Student: The target is an acyl carrier protein from Streptomyces, and the binder is a 74-residue minibinder.

Target sequence: MSLYEPVRQCMSQHFNIPVEEITTNATLNDLGMDSLALIELVCVLKEEVHPGLSDADVAVTPDSTFSQAVQAVEAAVASLNAPTDSFPSAALRAAVQK

Starting design: SIEDYYIRELRRVIRELEYYIYRVRDKRAQREFLRYAERELEYLYRKVRREPRAMRVLRKALRLHRELKAIAAA

Here is the predicted structure of the unmutated complex.
């Protein structure tokens, strides 16, 4: 599931950036977003796109492109929704084999 | 409490940001304060990032910092 358009709309609305300027290869710095704006963006995304987001899981810098920022958000969301295979799956398999 | 201490610090930064938005006309002074406020807000974020009440106050400070930055750049 792609978060490209939800993130794009959220950025446009909250930072007053024309949506047509938010293109795949535009960097966040090109869009006028400094380190504090990135902190604000994650807060907004946590409230409006996915409440489980943590800033620790979203790896973006002002040099990131918009596409890279969306990918970082998608990766953070995926890790929150990950199946329990990596941790409880091993425990479950051991229990089943008894 | 330690969270209350940081909320008071955030409110102080907010009052300073409002002063620089409404009372200061010197663009250079505004830009110098923006650099100071940026460092202070980054520090305070690291201290309060898991505290919802303080984060709501920080979010206001972040909006004001962005507003002053736009004013200083005009």
């Amino acid at each position: 599931m792609s978060l490209y358009e939800p993130v794009r709309q959220c950025m446009s609305q909250h930072f007053n950036i024309p949506v047509e300027e938010i293109t795949t290869n535009a960097t966040l710095n090109d869009l006028g977003m400094d380190s504090l704006a990135l902190i604000e963006l994650v807060c907004v995304l946590k409230e409006e796109v996915h409440p489980g987001l943590s800033d620790a899981d979203v790896a973006v810098t002002p040099d990131s492109t918009f596409s890279q920022a969306v990918q970082a958000v998608e990766a953070a969301v995926a890790s929150l929704n990950a199946p329990t295979d990596s941790f409880p799956s091993a425990a479950l398999r051991a229990a089943v084999q008894k | 409490s330690i969270e209350d201490y940081y909320i008071r610090e955030l409110r102080r930064v907010i009052r300073e940001l409002e002063y620089y938005i409404y009372r200061v006309r010197d663009k250079r002074a505004q830009r110098e304060f923006l650099r100071y406020a940026e460092r202070e807000l980054e520090y305070l974020y690291r201290k309060v990032r898991r505290e919802p009440r303080a984060m709501r106050v920080l979010r206001k400070a972040l909006r004001l910092h962005r507003e002053l930055k736009a004013i200083a750049a005009a």

How do they fit together?

Tutor: The binder's second and third helices meet a hydrophobic patch formed by the target's Leu36 and Ile39. Around it, binder arginines and a lysine pair with the target's acidic Asp34, Glu40, Glu47 and Asp55. Every structure here, and every gain, loss or tie, is a computed estimate rather than a measurement.

Student: The first step makes the binder replacements Glu38Arg/Tyr45Val/Arg63Trp/Arg66Gln. What do the original residues touch?

Tutor: Glu38 meets the target's Ser35 and Leu36, near the like-charged Asp34. Tyr45 rests on target Ile39 and Asp55, Arg63 grazes Glu40, and Arg66 engages His14, Phe15 and Glu40. The variant ranks far lower, with no reliable placement on the target. No single replacement can be blamed.

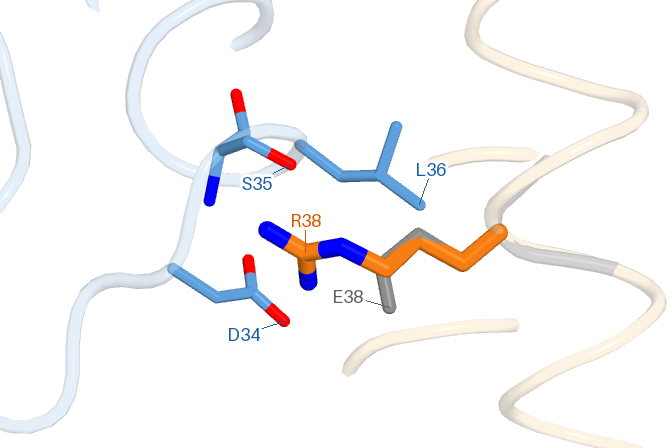
Glu38Arg, overlaid on the earlier pose near target Asp34, Ser35 and Leu36, with the old side chain gray, the new one orange and target residues blue. In every panel, a dashed line is a polar contact in that particular model; only those that persist from model to model count as bonds in the text.

Student: What about Arg66Glu alone?

Tutor: On the third helix, Arg66 hydrogen-bonds to the target's His14 backbone, lies against Phe15 and forms a salt bridge with Glu40. The replacement is predicted to be harmful. Glutamate keeps no lasting contact, probably because it faces another negative charge, though binder Arg59 picks up target Glu40.

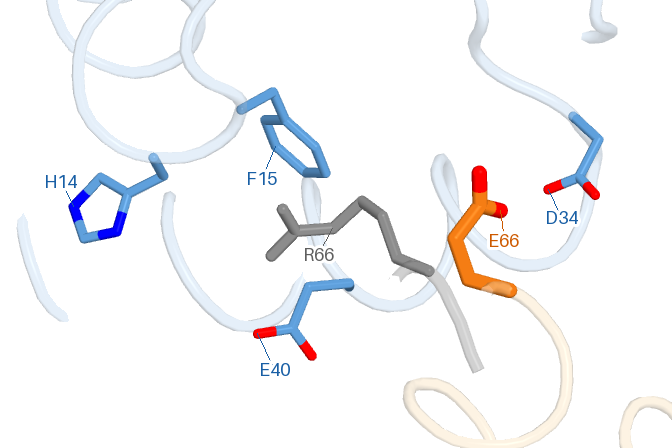
Arg66Glu with target His14, Phe15, Asp34 and Glu40.

Student: And Glu38Arg/Glu42Ile/Arg59Thr/Arg66Ala?

Tutor: Besides the Glu38 and Arg66 contacts, this involves Glu42, which touches target Ser35 and Leu36, and Arg59, which pairs with target Glu47. It ranks much lower and finds no convincing pose. Removing arginines that face acids may contribute, but the effects cannot be separated.

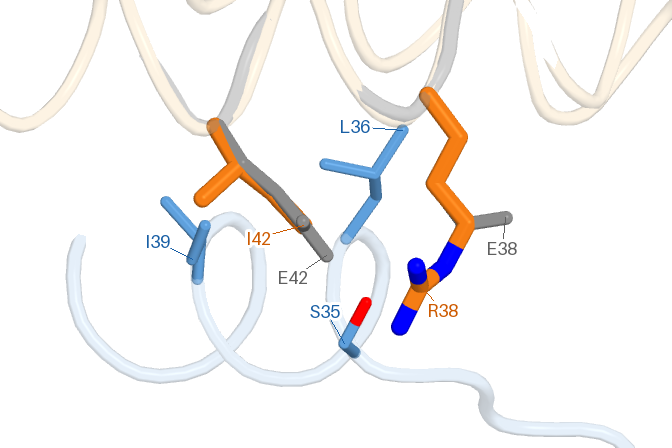
Glu38Arg/Glu42Ile, overlaid on the earlier pose beside target Ser35, Leu36 and Ile39.

Student: How does Tyr45Asn fare?

Tutor: The tyrosine, on the second helix, leans against the target's Ile39 and Asp55. The replacement is predicted to be helpful, and this design becomes the running best. Asparagine still touches Ile39 and adds a hydrogen bond to Asp55, suggesting that a short polar group suits this edge of the patch.

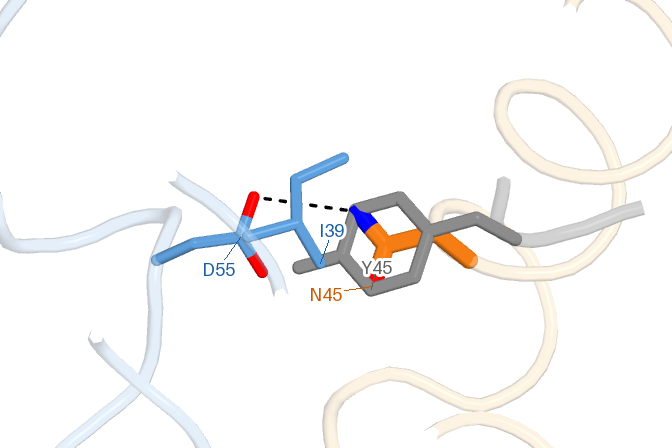
Tyr45Asn with target Ile39 and Asp55.

Student: With Asn45 kept, what does Leu62Tyr do?

Tutor: Leu62 reaches from the third helix to the target's Leu36, Ile39 and Glu40. Tyrosine there ranks far lower, leaving no trustworthy pose. Its large ring and hydroxyl probably cannot fit where leucine nestles.

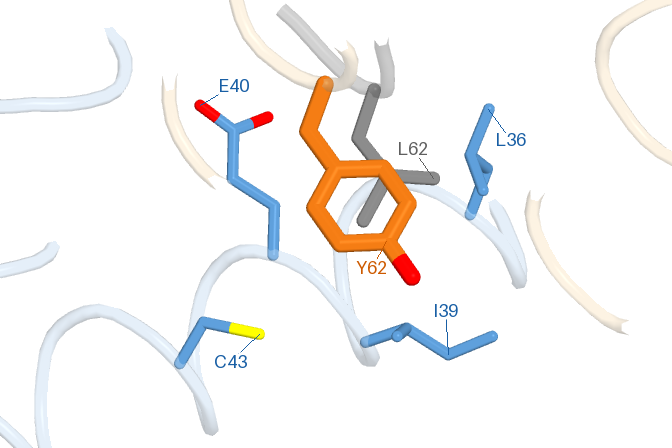
Leu62Tyr with target Leu36, Ile39, Glu40 and Cys43.

Student: Next comes Arg11Glu/Glu42Arg/Lys47Glu/Glu51Met.

Tutor: Only Glu42, on the second helix, has a steady contact, a hydrogen bond to target Ser35. The set ranks higher, and all four replacements enter the running best. Arg42 keeps that bond and also lies against target Leu36, while the other three stay off the target. Binder Arg59 gains a salt bridge to target Glu48, and binder Leu41 loses its packing on Leu36. Arginine plausibly suits this acidic surface, but the credit belongs to the group.

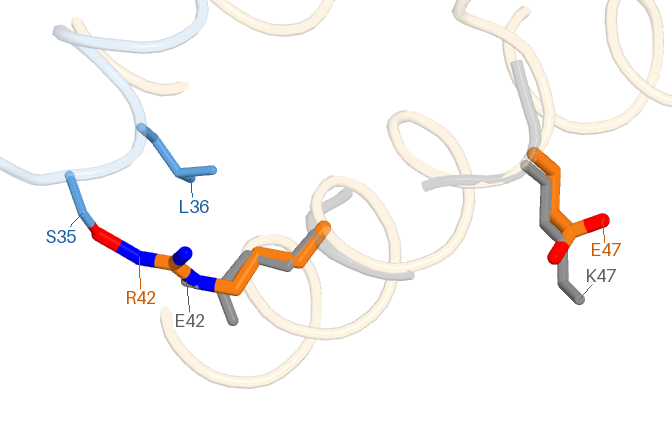
Glu42Arg/Lys47Glu with target Ser35 and Leu36.

Student: What happens with Arg49Gln?

Tutor: Arg49, in the loop after the second helix, currently rests on target Ala56. The variant ranks lower. Glutamine hydrogen-bonds to target Asp55 and makes a backbone hydrogen bond with target Lys46, while binder Arg56 settles against target Glu47. New bonds need not mean improvement; perhaps the positive charge near Asp55 matters more.

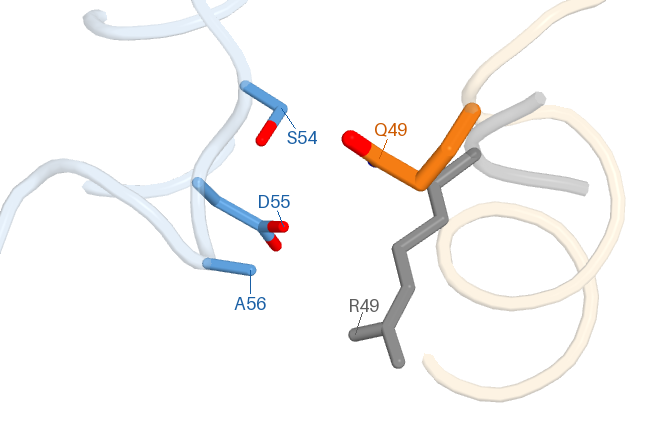
Arg49Gln with target Ser54, Asp55 and Ala56.

Student: And Arg63Ile?

Tutor: Arg63, on the third helix, only brushes target Glu40. The prediction is that replacing it is harmful. Isoleucine skims target His14 and Glu40, and binder Leu41 regains Leu36. However, binder Arg59 loses its packing on target Glu47 and its bridge to Glu48, and binder Arg66 loses its bond to the His14 backbone. The cost may come through these neighbors.

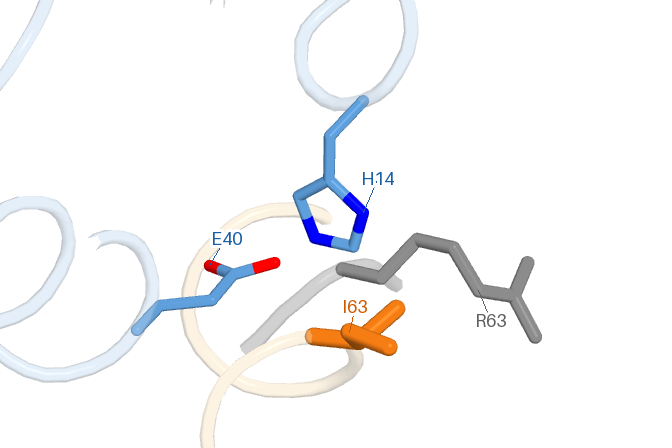
Arg63Ile with target His14 and Glu40.

Student: How about Arg49Ser/Leu62His/His65Asn/Lys69Arg?

Tutor: Arg49 touches target Ala56, Leu62 sits on the hydrophobic patch, His65 lies against target Leu36, and Lys69 pairs with target Asp34. This combination ranks far lower, with no dependable binding arrangement. A polar ring at 62 is one suspect, though it is not isolated.

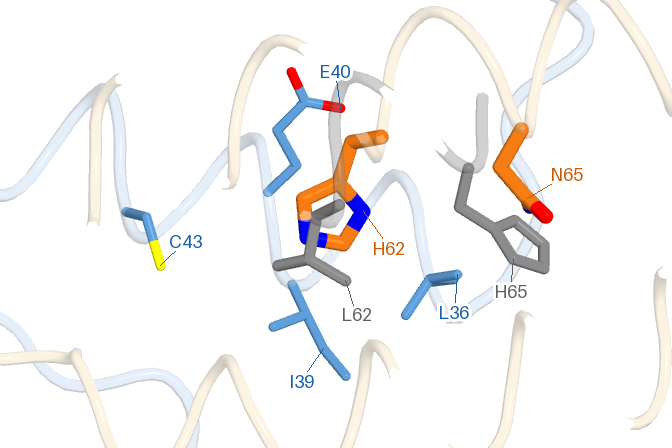
Leu62His/His65Asn with target Leu36, Ile39, Glu40 and Cys43.

Student: What of Arg49Tyr/Leu62Tyr/Arg63Lys/Arg66Ser?

Tutor: The old residues meet the target at Ala56, the hydrophobic patch, and the area around His14, Phe15 and Glu40. The set is predicted to be very harmful, and its placement is uncertain. Leu62Tyr does similar damage alone, so we learn little about the others.

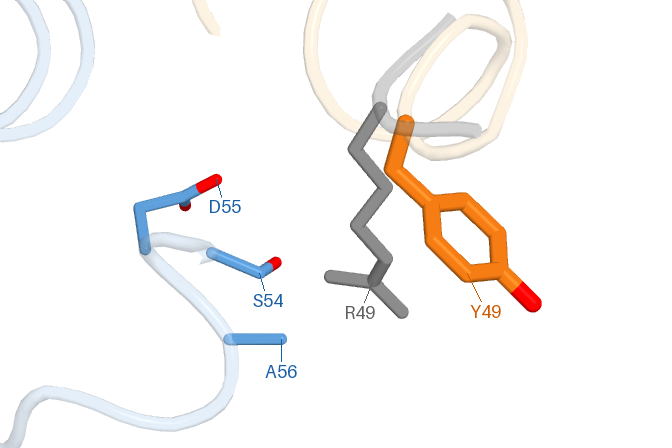
Arg49Tyr, overlaid on the earlier pose near target Ser54, Asp55 and Ala56.

Student: Then Asn45Trp/Arg49Leu/Arg66Tyr/Lys69Thr?

Tutor: Asn45 hydrogen-bonds to target Asp55, Arg49 touches Ala56, and Arg66 and Lys69 form salt bridges with target Glu40 and Asp34. The design ranks much lower, and no credible pose emerges. Stripping three positive charges from a binder facing acids is a likely cause, though tryptophan's bulk could also matter.

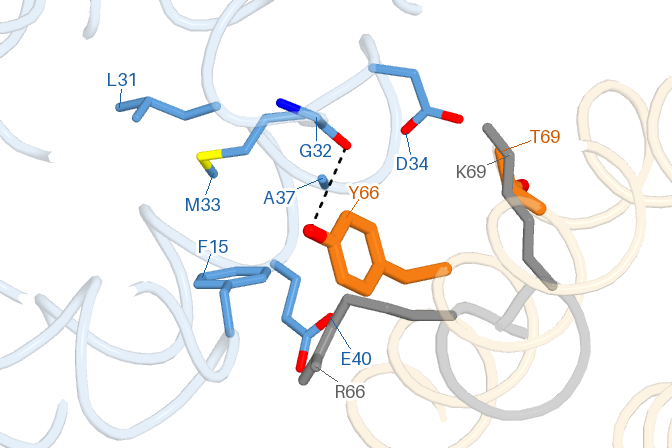
Arg66Tyr/Lys69Thr with target Phe15, Asp34, Glu40 and nearby residues.

Student: What does Leu41Ile do?

Tutor: Leu41, on the second helix, now only grazes target Leu36. The replacement is predicted to be harmless, with a rank about level, and is not kept. Isoleucine makes the same faint contact, so side-chain branching seems to matter little here.

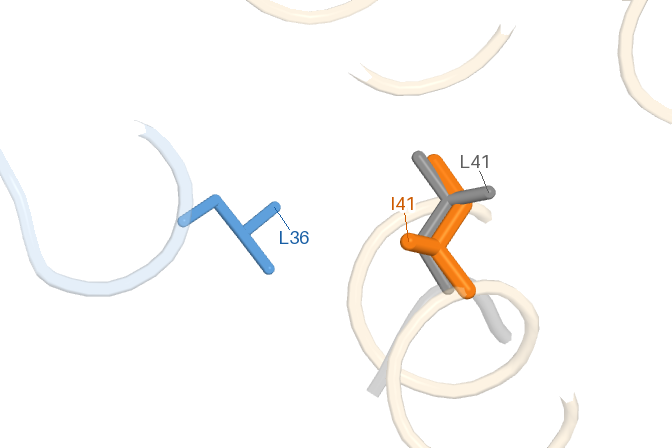
Leu41Ile with target Leu36.

Student: And His65Arg?

Tutor: His65, on the third helix, lies against target Leu36. Arginine ranks higher and joins the running best. It keeps that contact and adds a salt bridge to target Asp34, although binder Glu38 again sits near that acid. Arginine probably serves both needs, with its hydrocarbon stem on the leucine and its charged tip at the aspartate.

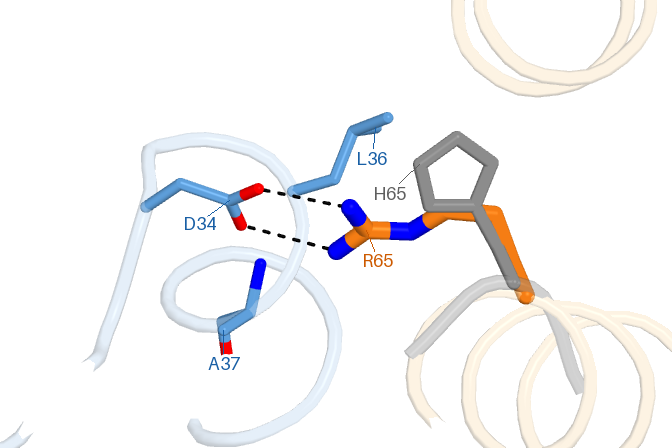
His65Arg with target Asp34, Leu36 and Ala37.

Student: What about Arg59Phe?

Tutor: Arg59, on the third helix, lies across the target's Cys43, Val44 and Glu47 and pairs with Glu47 and Glu48. The rank is essentially unchanged, so Arg59 stays. Phenylalanine gives up the salt bridges but covers target His14, Glu40, Cys43, Val44 and Glu47, while binder Arg63 and Arg66 add contacts around His14 and Glu40. Broader packing seems to offset the lost charge.

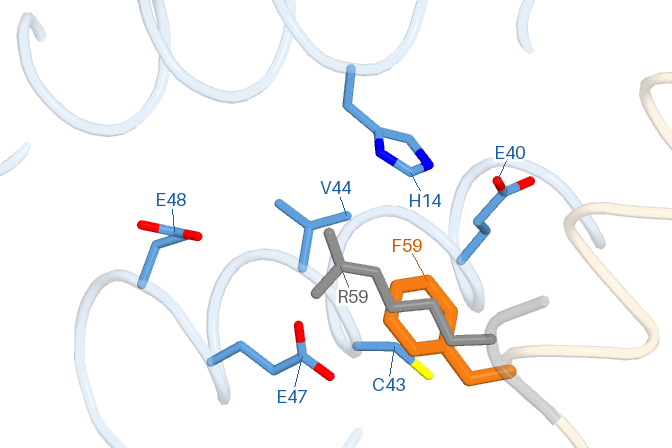
Arg59Phe with target His14, Glu40, Cys43, Val44, Glu47 and Glu48.

Student: How does Arg42Gln/Asn45Gln/Arg49Lys/Arg63Lys compare?

Tutor: Arg42 contacts target Ser35 and Leu36, Asn45 hydrogen-bonds to Asp55, Arg49 now pairs with Asp55 while touching Ala56, and Arg63 brushes Glu40. Together the replacements are predicted to be harmful. Gln42 and Lys63 preserve the old contacts, but Gln45 rests on target Ile39 and Lys49 merely skims Ser54. Letting go of Asp55 may explain the drop, without showing which replacement matters most.

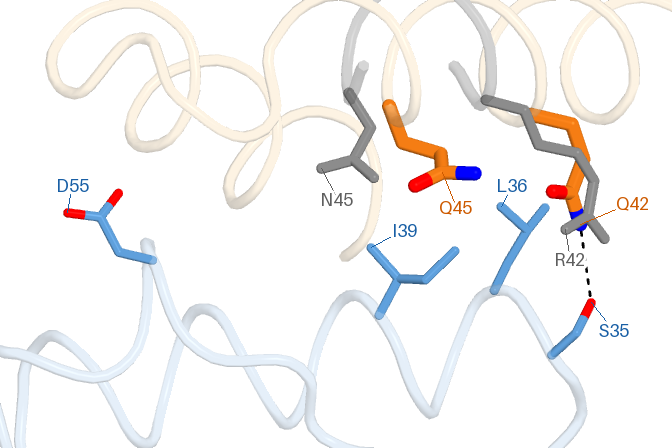
Arg42Gln/Asn45Gln with target Ser35, Leu36, Ile39 and Asp55.

Student: And Arg65Tyr?

Tutor: Arg65 pairs with target Asp34 and covers Leu36. Tyrosine ranks far lower. It still touches Leu36, but the salt bridge disappears and binder Arg42 comes off Leu36. Binder Glu38 no longer sits close to Asp34, which is evidently not enough to compensate. Histidine also lacks the bridge, so tyrosine's bulk may add to the cost.

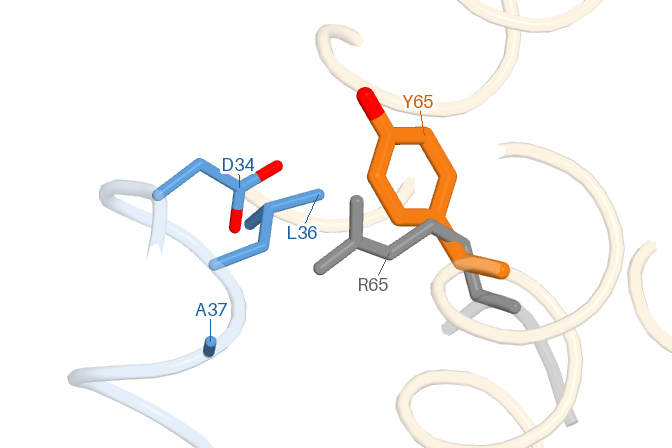
Arg65Tyr with target Asp34, Leu36 and Ala37.

Student: What about Arg56Val?

Tutor: Arg56, on the third helix, has only a glancing contact with target Glu47. The two designs rank about equally, and the running best stands. Valine touches Glu47 just as lightly, suggesting that this position contributes little.

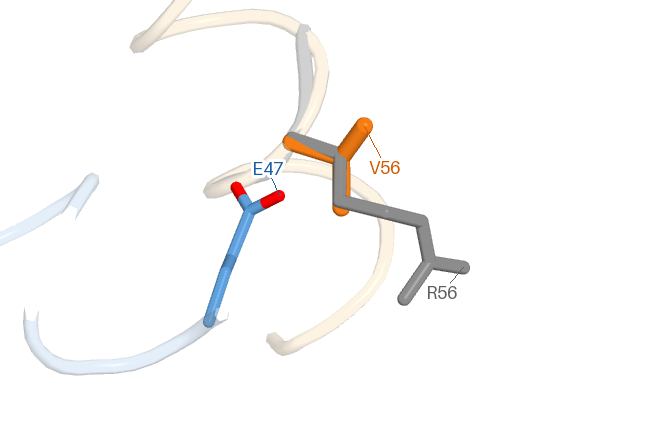
Arg56Val with target Glu47.

Student: Which design comes out best overall?

Tutor: The one carrying Arg11Glu/Glu42Arg/Tyr45Asn/Lys47Glu/Glu51Met/His65Arg. It ranks far higher than the start, and its interface is predicted with confidence.

Final design: SIEDYYIRELERVIRELEYYIYRVRDKRAQREFLRYAERELRYLNREVRRMPRAMRVLRKALRLRRELKAIAAA

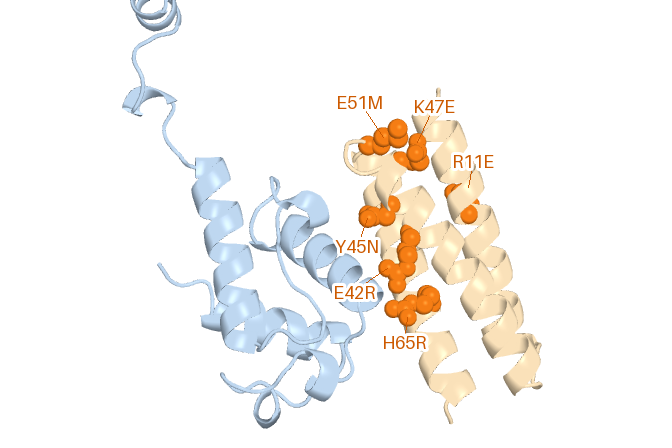
The whole final complex, with the target pale blue, the binder pale orange and side chains that differ from the start as orange spheres.

Student: So what does this target want from a binder?

Tutor: The predictions favor a compact hydrophobic center ringed by positive side chains. Binder Leu62 supplies the center, against target Leu36, Ile39 and Glu40. Beside it, Arg65 covers Leu36 and reaches Asp34, while Arg66 engages His14, Phe15 and Glu40. On the side of target Asp55, they favor the short, polar Asn45 and the long, positive Arg49.

Binder Arg42, on target Ser35 and Leu36, and Lys69, paired with Asp34, fit the pattern, but neither is changed alone. Binder position 59 accepts either arginine's salt bridges or phenylalanine's broad packing, and the lightly engaged 41 and 56 tolerate the replacements tried.

The predictions argue against tyrosine at binder positions 62 or 65, an acid at 66, glutamine at 49 and isoleucine at 63, where even a slight contact may support its neighbors. Every combination that removes Arg66 or Leu62 also ranks far lower, so both are best preserved.